The target was a DUF971 domain-containing protein from Chloroflexota.

Target sequence: MTTDQKQTPLDIAIDLKQSEVRIKWQDGHTSVYALDFLRKNCPCALCEEERKKAEATPMYVMSPDLANALGELDPSRPAEKVGQYALQFFWTDGHRSGIYTYAYLRQLG

Starting antibody Fv, numbered sequentially along each chain: VH: EVQLVQSGAEVKKPGSSVKVSCKASGYDITSYDIHWVRQAPGQSLEWIGYIDPLYGTTDYNQKFKNRATLTVDNPTNTAYMELSSLRSEDTAFYYCVNRLGLLFYWGQGTLVTVSS VL: DIQLTQSPSTLSASVGDRVTITCRASESISGKYLSYLTWFQQKPGKAPKLLMYAASNLGSGVPSRFSGSGSGTEFTLTISSLQPDDFATYYCQQHYSLPLSFGQGTKVEVK

Co-folded model of the target and the binder:
């Protein structure tokens, strides 16, 4: 069982009805991610900066955009593969700048 | 301040092609999807397709898949819709539409008239 | 493909009237939180203008006499007191699935 197998998706399912993404990995593990969890863990620079501020300062008030994010994907185009290494999600708030590598997704769950 | 400005009206003969331009100002065209929609005079609206200008990804209404081509030229901040093998029923106003999440912003429209 | 049917196709009304337009989808166009239905207003010789988004939210600069409601397959646009500027054609549009589709339109005209 190798790092490549742990981070190689065999099946990716986006379940809009259950509001989740499921990934079956080559090593046999299955990850299940709630959409609101994915939105709040967007790896783009702006979202990462917001999370770091919240972690460092207990009284930090999160930006309205991130605090109010619904975690709902555009049903007509919920996600796209980026090369062979990542997913891009298309959120209904117009956010699309997050590139979720398979390594990152495996780290999340 | 954000505007989509389309090229001027065109008169074409059956069998020819038309290429309509849509120039974005006030933002980078790669930030959002560009949709194309047409409206024959006195009729409802009909979706042609979209392009993701960042990656060049397209999807077309099956009705137009073999005749429509959507492209972008990022340096000039301009999207294009080309429709080939024109027929008289292609006479319509053609709109580029910028999609921002749940919001749709329309260009002014371009009348294409196809007559012999 | 999702079909949208508006009713009525034409509506004659006077200034001050309450106007209601319906849009029926052939299948649900709602997700967990949002309905993917947009209303546009179009006047002769002009591009469609965003009126309502996500079924019930006013577009920028749209007067509060416009309201929208509904979910699933049934949606309404209401003008509480019709004004002279409101004589136009109204379209519903879904963006739940591709191809995007539009209702056939409702023309609101002077009685």
């Amino acid at each position: 069982m190798t790092t490549d197998q742990k981070q190689t998706p065999l099946d990716i399912a986006i379940d809009l009805k259950q509001s989740e993404v499921r990934i079956k990995w080559q090593d046999g593990h299955t990850s299940v991610y709630a959409l609101d969890f994915l939105r709040k863990n967007c790896p783009c620079a702006l979202c990462e900066e917001e999370r770091k501020k919240a972690e460092a300062t207990p009284m930090y008030v999160m930006s309205p955009d991130l605090a109010n994010a619904l975690g709902e994907l555009d049903p007509s185009r919920p996600a796209e593969k980026v090369g062979q290494y990542a997913l891009q999600f298309f959120w209904t708030d117009g956010h699309r700048s997050g590139i979720y590598t398979y390594a990152y997704l495996r780290q999340l769950g | 301040e954000v505007q989509l400005v389309q090229s001027g009206a065109e008169v074409k003969k059956p069998g020819s092609s038309v290429k309509v331009s849509c120039k974005a100002s006030g933002y980078d065209i790669t930030s959002y999807d560009i949709h194309w929609v047409r409206q024959a005079p006195g009729q409802s609206l009909e979706w042609i397709g979209y392009i993701d200008p960042l990656y060049g990804t397209t999807d077309y209404n099956q009705k137009f898949k073999n005749r429509a081509t959507l492209t972008v030229d990022n340096p000039t901040n301009t999207a294009y819709m080309e429709l080939s093998s024109l027929r008289s029923e292609d006479t319509a106003f053609y709109y580029c539409v910028n999609r921002l999440g749940l919001l749709f912003y329309w260009g002014q429209g371009t009348l294409v008239t196809v007559s012999s | 493909d999702i079909q949208l049917t508006q009713s009525p196709s034409t509506l004659s009304a006077s200034v001050g009237d309450r106007v209601t337009i319906t849009c029926r989808a052939s299948e649900s166009i709602s997700g967990k939180y949002l309905s993917y239905l947009t209303w546009f207003q179009q006047k002769p010789g002009k591009a469609p203008k965003l009126l309502m988004y996500a079924a019930s939210n006013l577009g920028s600069g749209v007067p509060s006499r416009f309201s929208g409601s509904g979910s699933g397959t049934e949606f309404t646009l209401t003008i509480s007191s019709l004004q002279p500027d409101d004589f136009a054609t109204y379209y519903c549009q879904q963006h739940y699935s591709l191809p995007l589709s539009f209702g056939q339109g409702t023309k609101v005209e002077v009685k």

Every structure and binding effect described here was computed, not measured.

The first variant carried light-chain Leu100Tyr in CDR-L3, where the leucine had no lasting contact with the target. With tyrosine in place, the binder was predicted to bind better, and this variant became the reference. The ring lay against target Ser76 and hydrogen-bonded to it, while heavy-chain Arg99 and light-chain Leu98 lost their hold on that serine. Tyrosine's greater reach and polar tip probably outweighed those losses.

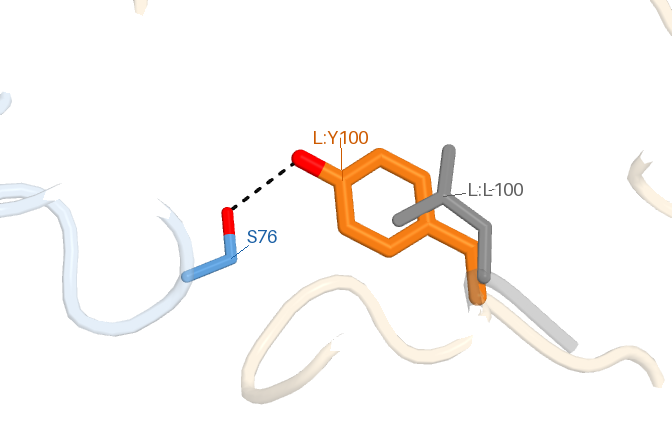
Light-chain Leu100Tyr beside target Ser76, with the old side chain gray, the new one orange and the target blue. Here and below, any dashes link polar atoms that lie close in one sampled model; some don't hold up in repeat predictions, and the text doesn't count them.

Light-chain Tyr36His changed a CDR-L1 tyrosine that hydrogen-bonded to target Glu72 and rested on Pro75 and Thr92. Versus the reference, this variant was modelled as a far weaker binder. It had no reliable pose, though histidine may simply have been too short to supply both the bond and the packing.

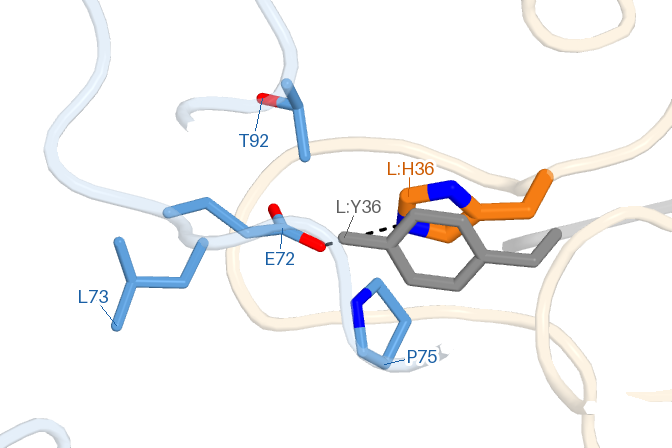
Light-chain Tyr36His with target Glu72, Leu73, Pro75 and Thr92.

Next came heavy-chain Leu102Phe/light-chain Gly31Ser. The CDR-H3 leucine only grazed target Thr92, as the CDR-L1 glycine did target Glu72. The effect was a sharp fall in predicted affinity. The binder took a different pose, with Phe102 against target Tyr104 and its new serine finding no consistent partner. The bulky ring may have favored another placement, but neither swap was tried alone.

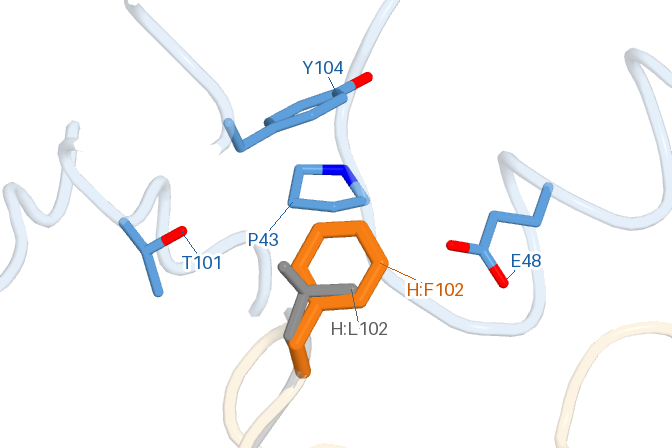
Heavy-chain Leu102Phe near target Pro43, Glu48, Thr101 and Tyr104, with the old binder laid onto the new pose.

Light-chain Tyr96Lys/Tyr100Glu replaced both CDR-L3 tyrosines. The first packed against target Pro75 and shared a backbone hydrogen bond with target Ser76, which the second also held. The resulting binder was computed to be far looser than the reference and could not be placed with confidence. Flexible, charged chains were presumably poor substitutes for rings against this proline and serine.

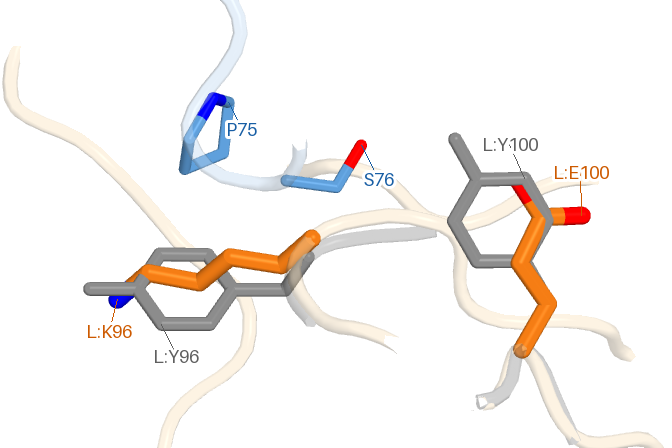
Light-chain Tyr96Lys/Tyr100Glu laid onto the reference pose, with target Pro75 and Ser76.

Heavy-chain Arg99Phe altered the CDR-H3 arginine that formed a salt bridge with target Asp74. The swap was expected to lower affinity greatly. No dependable complex emerged, perhaps because phenylalanine offered the aspartate neither a positive charge nor a hydrogen bond.

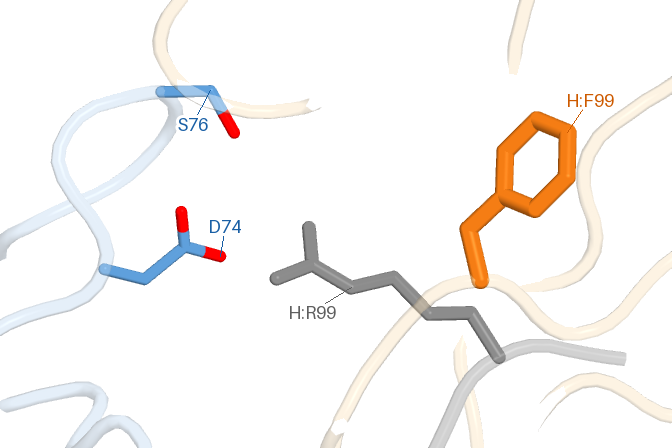
Heavy-chain Arg99Phe laid onto the reference pose, with target Asp74 and Ser76.

In heavy-chain Asp52Pro/light-chain Leu98Tyr, the outgoing CDR-H2 aspartate bridged target Arg77 and Arg96, while the CDR-L3 leucine brushed target Ser76. With these swaps in place, the binder was predicted to bind worse. The pose shifted: the new tyrosine packed against target Ser76, but the proline scarcely reached target Arg77, and heavy-chain Tyr55 left target Gln88. The lost salt bridges probably cost more than the packing returned.

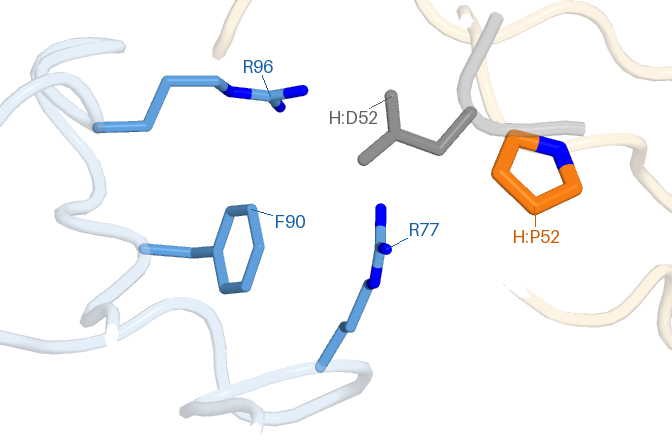
Heavy-chain Asp52Pro with target Arg77, Phe90 and Arg96.

Heavy-chain Tyr55Lys/light-chain Leu34His exchanged a CDR-H2 tyrosine resting on target Gln88 and a CDR-L1 leucine touching target Leu70, Glu72 and Thr92. Versus the reference, the variant was modelled as the stronger binder, and both swaps were carried forward. The lysine formed a salt bridge with target Glu80 and a hydrogen bond with Gln88, despite the like charge of target Arg77 nearby. The histidine lay against target Glu72 and Thr92, with a backbone hydrogen bond to the glutamate. Light-chain Lys32 and Tyr33 also engaged target Asp36. These polar contacts plausibly explained the gain, although neither swap could be credited alone.

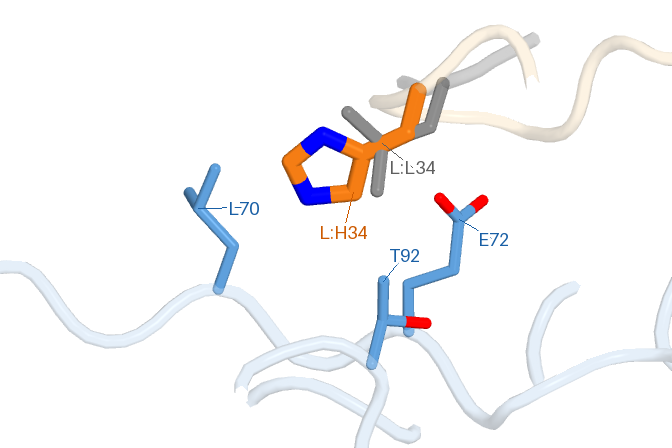
Light-chain Leu34His with target Leu70, Glu72 and Thr92.

Heavy-chain Leu102Glu/light-chain Gly31Leu followed. In the new reference, the leucine sat against target Thr92, and the glycine still only skimmed target Glu72. What the pair did was cut predicted affinity steeply, leaving no trustworthy pose. A carboxylate may have been costly where a hydrophobic side chain had packed, but this variant could not separate the two swaps.

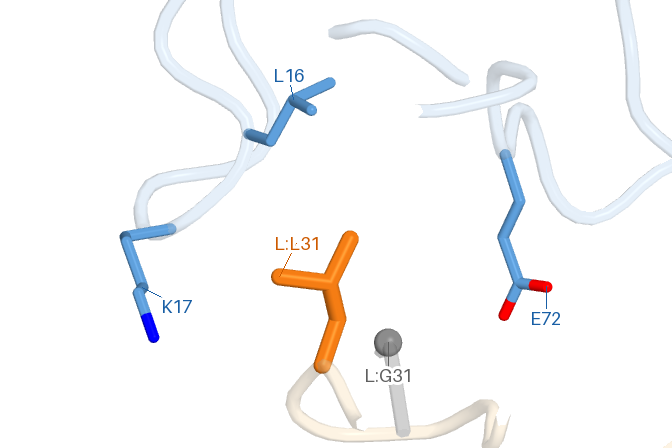
Light-chain Gly31Leu with target Leu16, Lys17 and Glu72.

Heavy-chain Ile34Met/light-chain Gly31Leu paired the same glycine swap with a change at a CDR-H1 isoleucine that had no steady target partner. The resulting binder was computed to be tighter than the reference and replaced it. Heavy-chain Met34 likewise made no persistent contact, whereas light-chain Leu31 nestled against target Leu16, Glu72 and Pro75. That packing was the likeliest benefit, pointing to heavy-chain Glu102 as the previous variant's problem, though an indirect contribution from the methionine remained possible.

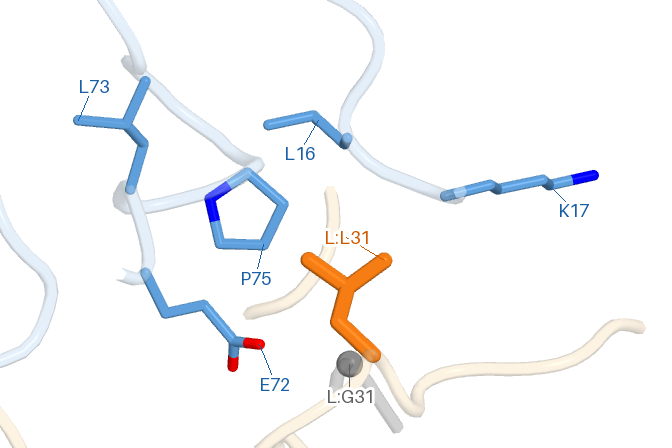
Light-chain Gly31Leu with target Leu16, Lys17, Glu72, Leu73 and Pro75.

Heavy-chain Asp52Pro/Leu102Ile changed the aspartate bridging target Arg77 and Arg96 and the leucine on target Thr92. The pair was expected to lower affinity severely. The proline held no target residue, the isoleucine met target Asn68 instead, and heavy-chain Lys55 lost target Glu80 and Gln88. Both variants containing this proline had given up the arginine salt bridges, suggesting a shared cause without isolating it.

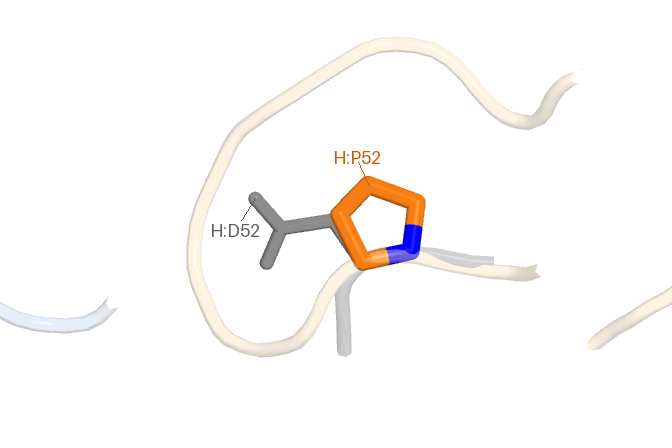
Heavy-chain Asp52Pro, with the old binder laid onto the new pose and no target residue near enough to draw.

Light-chain Tyr100Leu restored the starting residue where tyrosine packed against and hydrogen-bonded to target Ser76. With leucine back in place, the binder was predicted to bind far worse, and its pose became uncertain. The tyrosine's hold on the serine apparently still mattered after the gains elsewhere.

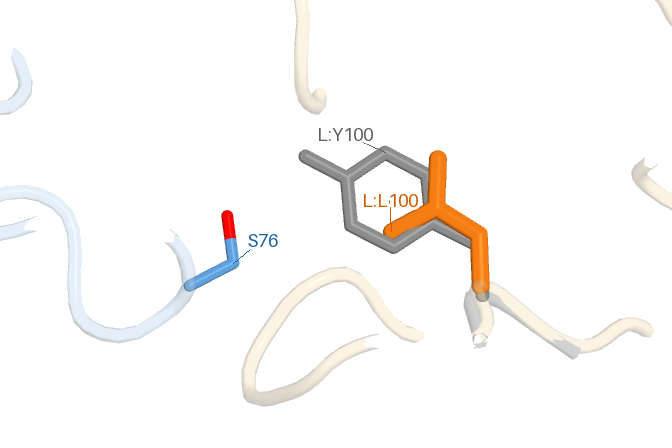
Light-chain Tyr100Leu laid onto the reference pose, with target Ser76.

Light-chain Tyr36Trp/Tyr96Phe kept both positions aromatic. Tyr36 now hydrogen-bonded to target Glu72 and Thr92 and touched Pro75, while the binder's Tyr96 held target Pro75 and the Ser76 backbone. Versus the reference, the variant was modelled as much the weaker binder. Both new rings still packed, but the hydrogen bonds disappeared, as did the salt bridge from light-chain Lys32 and some packing by light-chain Leu31 and heavy-chain Leu102. Since histidine had also fared badly at position 36, that site seemed to need tyrosine's particular shape and hydroxyl.

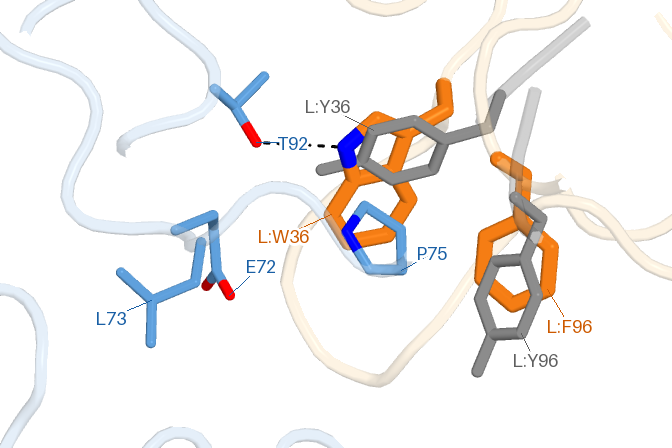
Light-chain Tyr36Trp/Tyr96Phe with target Glu72, Leu73, Pro75 and Thr92.

Heavy-chain Asp52Glu/light-chain Lys32Pro lengthened the acid facing target Arg77 and Arg96 and replaced a CDR-L1 lysine that bridged target Asp36 and made a backbone hydrogen bond with Glu72. Their effect was a large drop in computed affinity, with no convincing pose. Proline lacks both the charge and a backbone amide hydrogen and could have distorted the loop, so whether glutamate alone was tolerable stayed unknown.

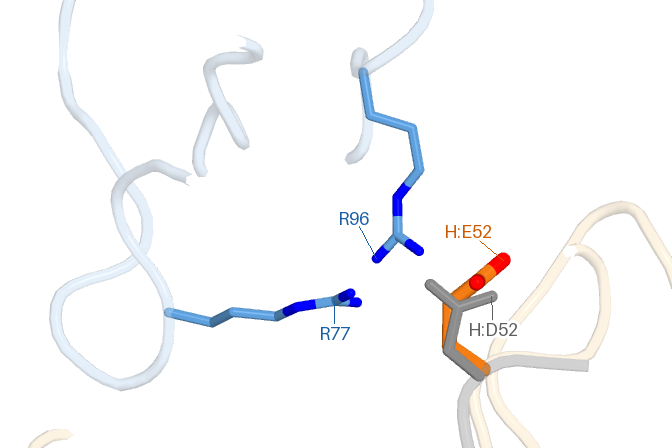
Heavy-chain Asp52Glu laid onto the reference pose, with target Arg77 and Arg96.

Heavy-chain Lys55Tyr/light-chain His34Leu reversed an earlier pair. The lysine engaged target Glu80 and Gln88, while the histidine now touched target Leu70 and Thr92 and hydrogen-bonded to Glu72. The resulting binder was predicted to be far looser than the reference. The tyrosine merely brushed target Gln88 and Ile99, the leucine retained only target Thr92, and light-chain Lys32 and Tyr33 released target Asp36. Those Asp36 contacts had arrived and departed with this pair, suggesting that it helped seat CDR-L1.

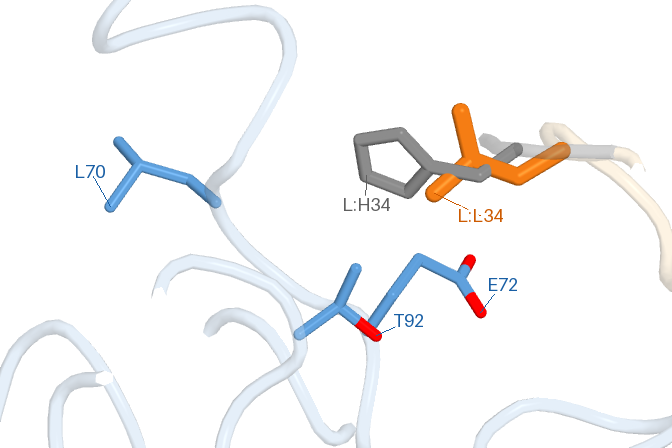
Light-chain His34Leu with target Leu70, Glu72 and Thr92.

Light-chain Leu31Ile substituted an isomer for the leucine lying against target Leu16, Glu72 and Pro75. The swap was expected to reduce affinity drastically. There was no reliable pose to explain why, although branching nearer the backbone might have spoiled the fit or the loop's shape.

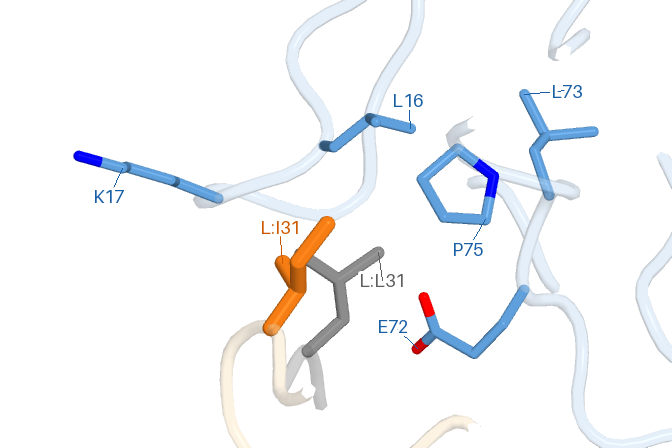
Light-chain Leu31Ile with target Leu16, Lys17, Glu72, Leu73 and Pro75.

Light-chain Tyr33Gln/Tyr100Gly changed a CDR-L1 tyrosine spanning target Asp36, Leu70, Gly71 and Glu72, together with the tyrosine on target Ser76. With both swaps in place, the binder was computed to bind far worse. The glutamine kept target Leu70 and Glu72 but lost Asp36 and Gly71, and the glycine held nothing. Light-chain Lys32 also lost its salt bridge, and heavy-chain Asp52 approached the like charge of target Glu80. Removing either ring could have contributed.

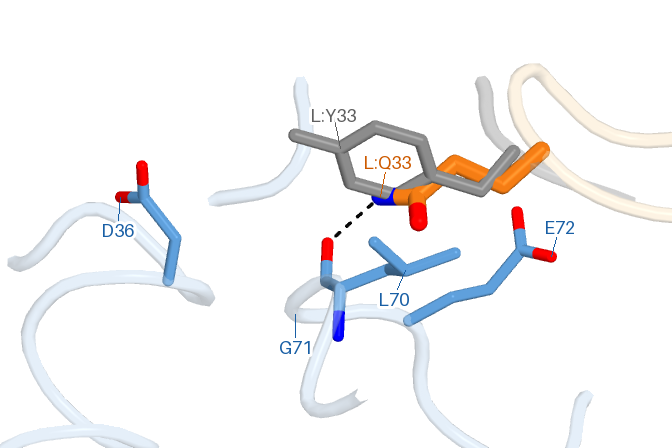
Light-chain Tyr33Gln with target Asp36, Leu70, Gly71 and Glu72.

Heavy-chain Arg99Asn put a neutral amide where arginine paired with target Asp74. Versus the reference, this variant was modelled as a far weaker binder and had no dependable pose. With an aromatic and a polar replacement both faring badly, arginine's charge and reach were probably what counted.

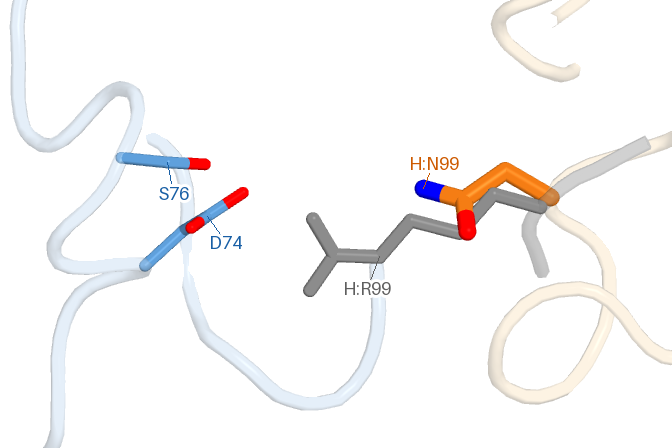
Heavy-chain Arg99Asn laid onto the reference pose, with target Asp74 and Ser76.

The best design combined heavy-chain Ile34Met/Tyr55Lys with light-chain Gly31Leu/Leu34His/Leu100Tyr. It was predicted to bind far better than the starting Fv, through a confidently modelled interface.

Final sequence: VH: EVQLVQSGAEVKKPGSSVKVSCKASGYDITSYDMHWVRQAPGQSLEWIGYIDPLKGTTDYNQKFKNRATLTVDNPTNTAYMELSSLRSEDTAFYYCVNRLGLLFYWGQGTLVTVSS VL: DIQLTQSPSTLSASVGDRVTITCRASESISLKYHSYLTWFQQKPGKAPKLLMYAASNLGSGVPSRFSGSGSGTEFTLTISSLQPDDFATYYCQQHYSLPYSFGQGTKVEVK

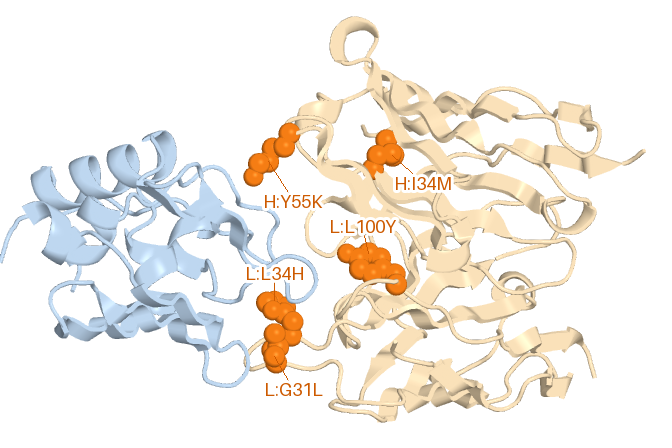
The final complex, with the target pale blue, the binder pale orange and side chains differing from the start as orange spheres.

On the heavy chain, the predictions favored complementary charges: Asp33 and Asp52 for target Arg77 and Arg96, Arg99 for target Asp74, and Lys55 for target Glu80 and Gln88. They also favored keeping heavy-chain Leu102 against target Thr92, although its replacements were only tried alongside other swaps.

On the light chain, they favored close packing combined with hydrogen bonds along the target loop from Leu70 to Ser76. That meant Leu31 reaching target Leu16 and Pro75, Lys32 and Tyr33 holding target Asp36 and Glu72, His34 and Tyr36 meeting target Glu72 and Thr92, and Tyr96 and Tyr100 covering target Pro75 and Ser76. The predictions disfavored variants that removed salt bridges, put proline into contacting loops or replaced these tyrosines, and even a conservative exchange of isoleucine for light-chain Leu31 carried a large predicted cost.